User: Here are the two sequences I'm starting from.
Target, the molecular chaperone Skp from Flavobacteriales: MKKITLLTALTILTLSSIAQNKFGYIDSQELLLLMPDRKNAEIEVQNFAKTLEAQLELMTAEYQESIQEYQANEATFSDLVKQDKIAEITGLEQRIQAFQQNAQQSLQQKEQELLDPILAKARKAIEDVAKEGDFTYIFDKSQGTILYVKESENVLTLVKRKLNL
Starting binder, an 87-residue minibinder: SKEEERKRLEKRYEEAKERYKKLEKELEKEEKELEEMEEEAKKMNAVEAFRFKPFIFQKGIIVFRPQRGMGEDQLIMDDAEAKLAKL
Where does the binder sit, and how far can I trust the answers?

Reply: It lies along the target's helices, between about V45 and E111. That surface mixes greasy residues (L52, L56, I67, I86, I96) with glutamates and glutamines. The binder meets it mainly through its second helix, with F50, F57 and F64 among the contacts. Both the structures and the verdicts on whether a change helps, hurts or does nothing to binding are computed, not measured.

User: Trial 1 pairs I to E at position 76 with A to V at position 80. Neither old residue steadily touches the target. Thinking about this for the binder. Worth it?

Reply: Probably not; binding is predicted to fall sharply, so the parent stays. The variant has no dependable modelled placement, so no new contacts can be read. The old contacts don't explain the drop, though E76 does swap a greasy side chain for a charged one.

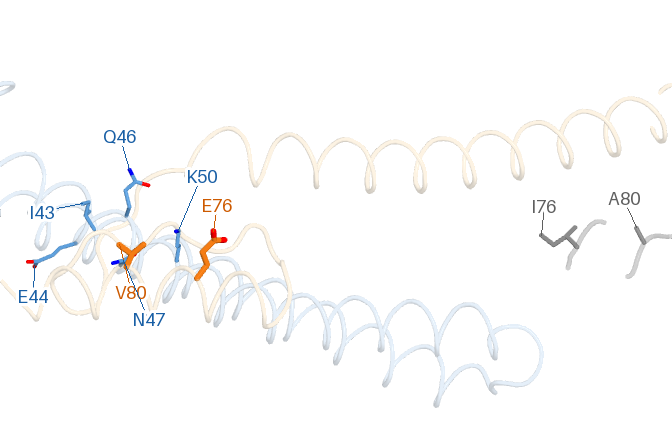
I76E and A80V laid onto the parent's pose near the target's E44, Q46 and K50, with old side chains gray, new ones orange and target residues blue. These views use one predicted model apiece and draw its polar contacts as dashes; some don't hold up in repeat predictions, and the text doesn't count them.

User: Trial 2 is R to L at position 51 plus Q to N at position 67. R51 forms a salt bridge with the target's E111, and Q67 hydrogen-bonds to its Q71. Which way does affinity shift?

Reply: Downward, and by a lot, in the prediction. The parent is kept. The model gives no reliable new contacts, but leucine cannot pair with E111's charge, which may be part of the cost. N67's share is unknown.

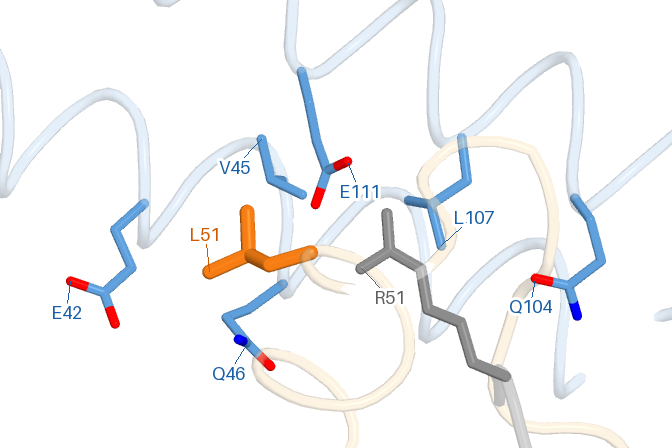
R51L laid onto the parent's pose, near the target's Q104, L107 and E111.

User: Trial 3 combines F to D at position 50 with F to Y at position 57. What do those two rings do, and how does the pair affect affinity?

Reply: F50 packs against the target's L52, E53, L56, A103 and Q104, and its backbone hydrogen-bonds to Q104. F57 packs on Y63, E93, I96 and Q97. Predicted affinity decreases greatly, and the parent remains. The new contacts can't be read. A likely factor is D50, which would put a negative charge among greasy residues and near E53, but the trial doesn't separate the two changes.

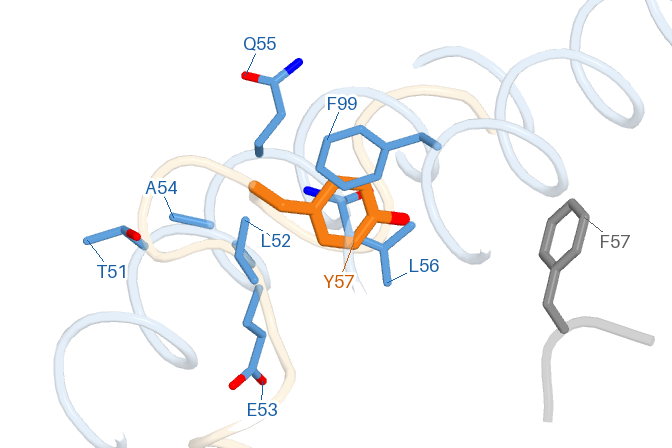
F57Y laid onto the parent's pose, with the target's L52, L56 and F99 among the residues drawn.

User: Trial 4 puts glycine at two positions, F to G at 50 and P to G at 54. P54 packs on the target's Q100. Does this make the association less stable?

Reply: Yes, it is predicted to be much less stable, and the parent carries on. No trustworthy pose emerges. Glycine has no side chain to fill the space F50 occupies, which probably hurts, though P54G may contribute too.

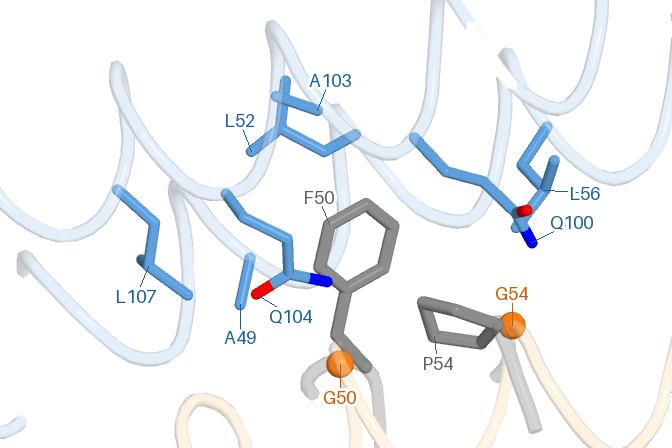
F50G and P54G laid onto the parent's pose, by the target's L52, L56, Q100 and A103.

User: Trial 5 brings in two tyrosines, N to Y at position 45 and R to Y at position 51. N45 packs on the target's Q46, and R51 still has its salt bridge to E111. Tighter or looser?

Reply: Looser, by a wide margin, according to the model. The parent is unchanged. Where the tyrosines would settle is unclear. As with leucine in trial 2, the positive charge facing E111 is gone, a plausible cost, but N45Y is mixed in.

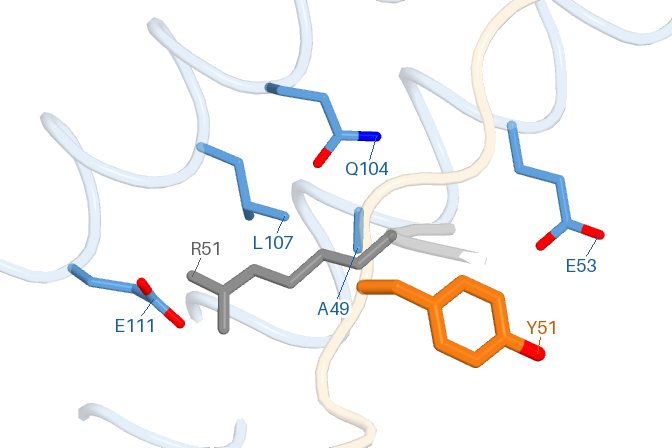
R51Y laid onto the parent's pose, facing the target's E53, Q104 and E111.

User: Trial 6 is F to Y at position 50 with P to T at position 54. It keeps a ring at 50. Harmful or helpful to the complex?

Reply: Harmful, and strongly so, by prediction; the parent holds. F50's packing and P54's touch on Q100 have no readable replacement. Tyrosine's added polar group may suit the greasy surroundings of L52 and L56 poorly, but P54T could be to blame as well.

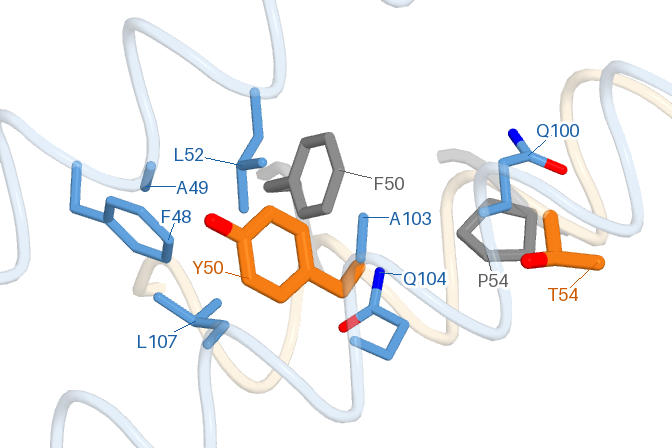
F50Y and P54T laid onto the parent's pose, near the target's L52, Q100 and A103.

User: Trial 7 takes N to T at position 45 and Q to N at position 67. The old residues touch the target's Q46 and Q71. Worth it?

Reply: Probably not; a large loss of binding is expected, and the parent stays put. Asparagine is shorter than glutamine, so it may not reach Q71, but no modelled contact confirms that. N45T can't be judged separately.

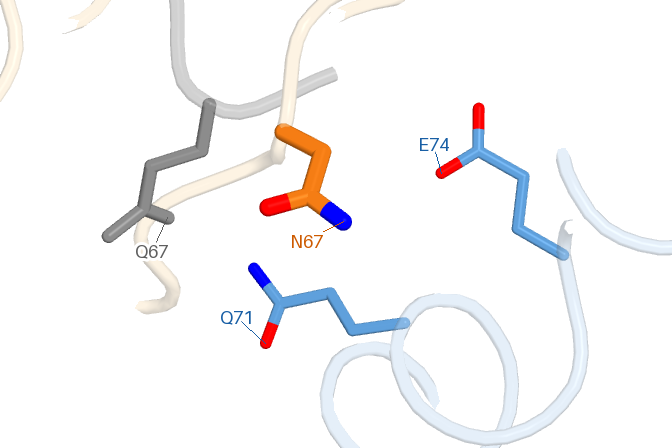
Q67N laid onto the parent's pose, with the target's Q71 and E74.

User: Trial 8 is V to H at position 47 and E to Q at position 72. V47 packs on the target's V45 and Q46, with a backbone hydrogen bond to Q46. E72 sits near the target's E74, like charge beside like. Which direction?

Reply: Downward again, predicted as a large drop, so the parent is retained. Q72 removes a repulsion, yet the pair still does badly. Histidine is more polar than valine and may fit less well beside V45, but the new contacts are not resolved.

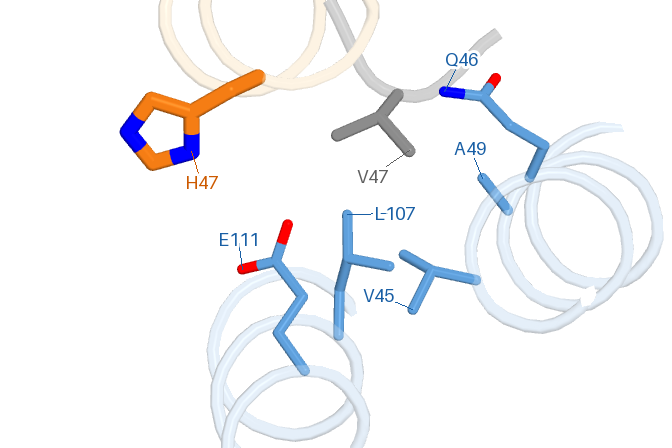
V47H laid onto the parent's pose, by the target's V45, Q46 and L107.

User: Trial 9 is P to Y at position 54 and G to M at position 60. P54 packs on the target's Q100; G60 has no steady contact. What is the effect on affinity?

Reply: Affinity is predicted to increase greatly, and this variant becomes the parent. Y54 still packs on Q100, while M60 now packs on T60. Elsewhere V47 reaches L107, F50 reaches F99, and K53's backbone hydrogen-bonds to Q100. Larger side chains probably offer more surface to the target, but the two changes share the credit.

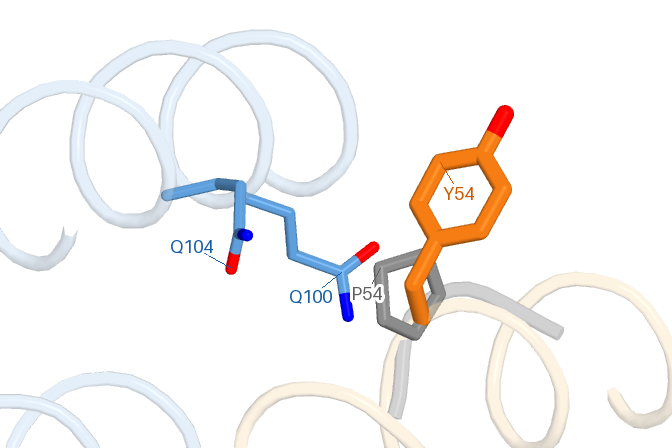
P54Y beside the target's Q100 and Q104.

User: Trial 10 builds on that, with K to L at position 53 and F to V at position 64. K53 packs on the target's E53 and L56 and forms salt bridges with E53 and E57. F64 packs on I67, I86 and I89. Is the association less stable?

Reply: Yes, much less stable in the prediction, and the trial 9 design remains the parent. L53 keeps the packing and the backbone bond to Q100 but loses both salt bridges. V64 touches Y63 and I67, no longer I86 or I89. Lost charge pairing and a smaller greasy side chain are both likely costs.

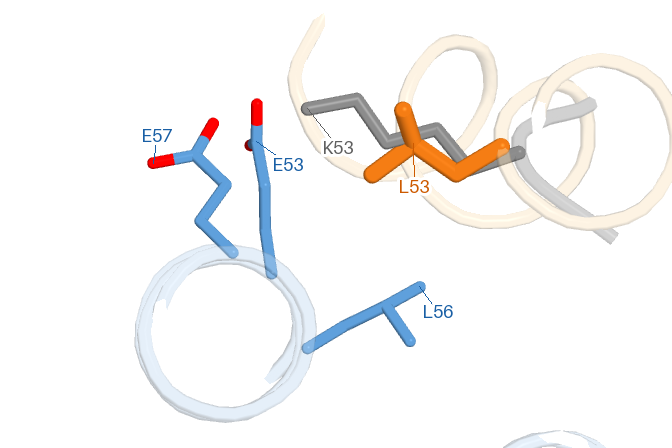
K53L near the target's E53, L56 and E57.

User: Trial 11 is F to A at position 64 and G to K at position 71. G71 only grazes the target's E74. Tighter or looser?

Reply: Looser, by a clear but not extreme step, in the model. The parent stands. A64 makes only slight contact with Y63 and I67, and K71 gains little against Q71 and E74. R68 also loses its packing on I86. Alanine is probably too small to replace the phenylalanine.

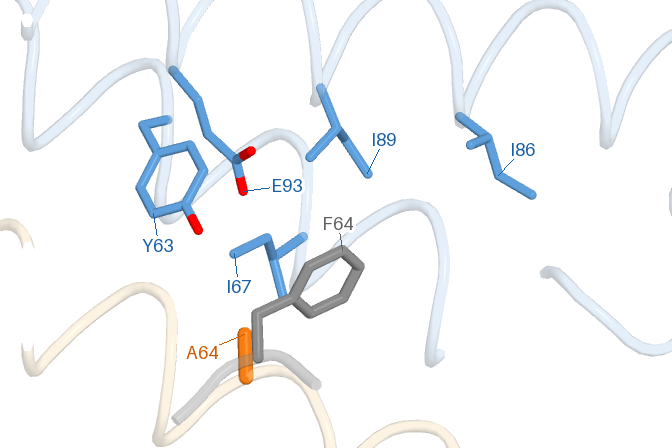
F64A among the target's Y63, I67, I86 and I89.

User: Trial 12 is G to Y at position 71 and L to R at position 75. L75 packs on the target's E74 and A75. Harmful or helpful?

Reply: Harmful, to a clear degree, by prediction, so the parent is not replaced. Y71 does gain packing and a hydrogen bond with Q71. R75, however, ends up near K82, and two positive charges repel, which may outweigh that gain.

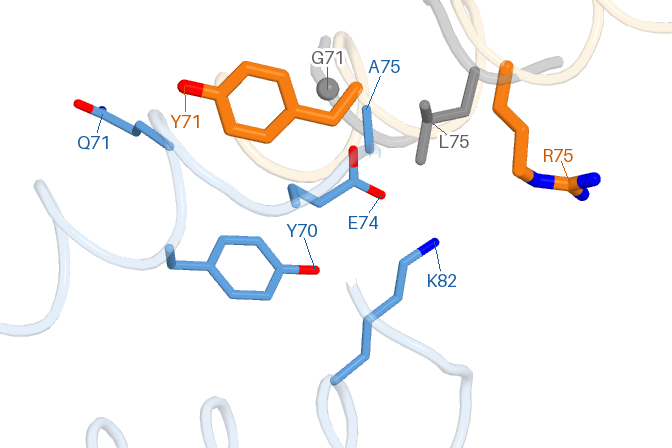
G71Y and L75R near the target's Q71, E74 and K82.

User: Trial 13 is F to V at position 57 and G to R at position 71. F57 still packs on Y63, E93, I96 and Q97. Worth it?

Reply: Probably not; a steep fall in binding is predicted, and the parent survives. R71 forms a salt bridge with E74, but V57 touches only L56 and Q100, missing all four earlier partners. The smaller side chain likely costs more than the new charge pair returns.

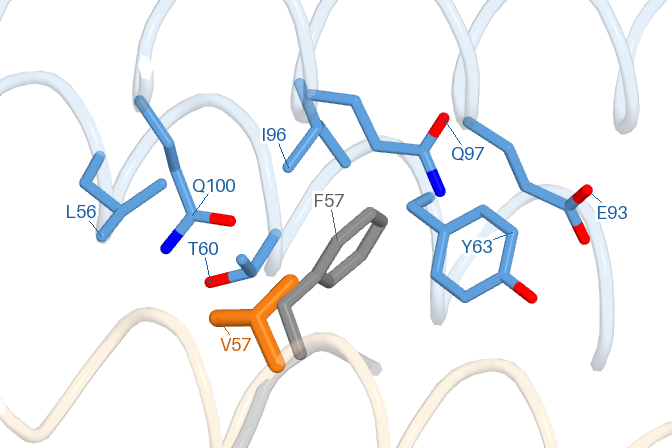
F57V by the target's Y63, E93, I96 and Q97.

User: Trial 14 tries F to L at position 57 with L to M at position 75. Which way does affinity move?

Reply: Downward, with a large predicted drop; the parent is kept. L57 holds I96 and picks up L56 and Q100, but lets go of Y63, E93 and Q97. M75 packs on E74 and K82. Leucine is greasy but lacks the ring, which probably matters here, though M75 may play a part.

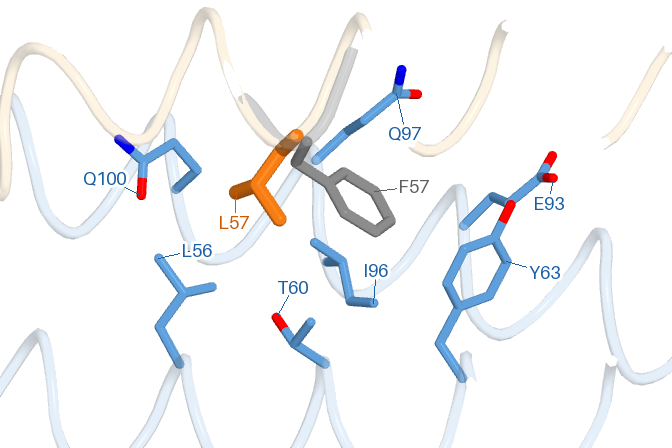
F57L by the target's L56, Y63, E93 and I96.

User: Trial 15 is A to S at position 49 and P to I at position 66. Neither old residue steadily touches the target. What is the effect on affinity?

Reply: Affinity is predicted to increase, by a plain margin, and this variant becomes the parent. S49 hydrogen-bonds to the target's E53, a likely help that alanine's side chain cannot offer. I66 still has no steady contact, so its role is unexplained. The binder's A46 and V47 also now pack on the target's A49, while K53 loses its packing on E53.

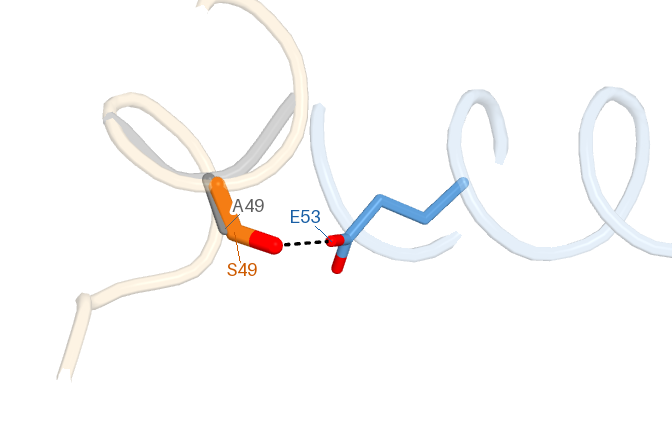
A49S beside the target's E53.

User: So which design stands best overall?

Reply: The one from trial 15, carrying P54Y, G60M, A49S and I66 in place of P66. It is predicted to bind far better than the start.
Final binder: SKEEERKRLEKRYEEAKERYKKLEKELEKEEKELEEMEEEAKKMNAVESFRFKYFIFQKMIIVFRIQRGMGEDQLIMDDAEAKLAKL

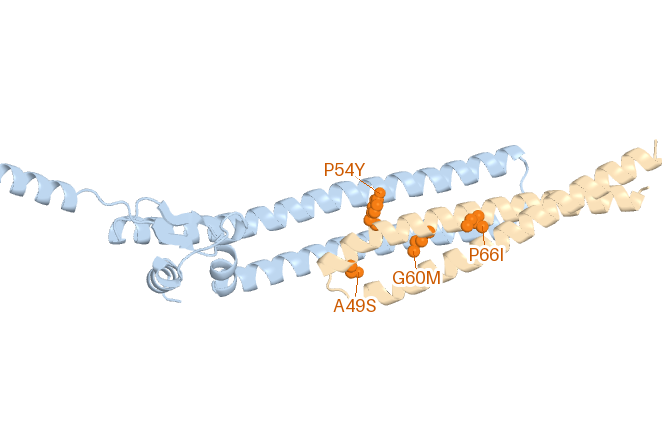
The whole final complex, with the target pale blue, the binder pale orange and the changed side chains as orange spheres.

User: What does this target want from a binder?

Reply: The predictions favor phenylalanine at binder positions 50, 57 and 64, against the target's greasy patches. Every replacement tried there does worse, even tyrosine at 50 and 57, though always alongside another change. They also favor positive charge at 51 and 53, facing the target's E111 and E53, and keeping V47, N45 and Q67, again with paired changes clouding the evidence.

Tyrosine at 54 and methionine at 60 look good together, as do serine at 49 and isoleucine at 66; neither pair is split. At 75, leucine does better than arginine or methionine in the pairs tried. Avoid shrinking the phenylalanines, putting negative charge at 50, or bringing positive charge near K82. And don't count on a new contact at 71 to make up for losses elsewhere: lysine, tyrosine and arginine there all come in variants predicted to bind worse.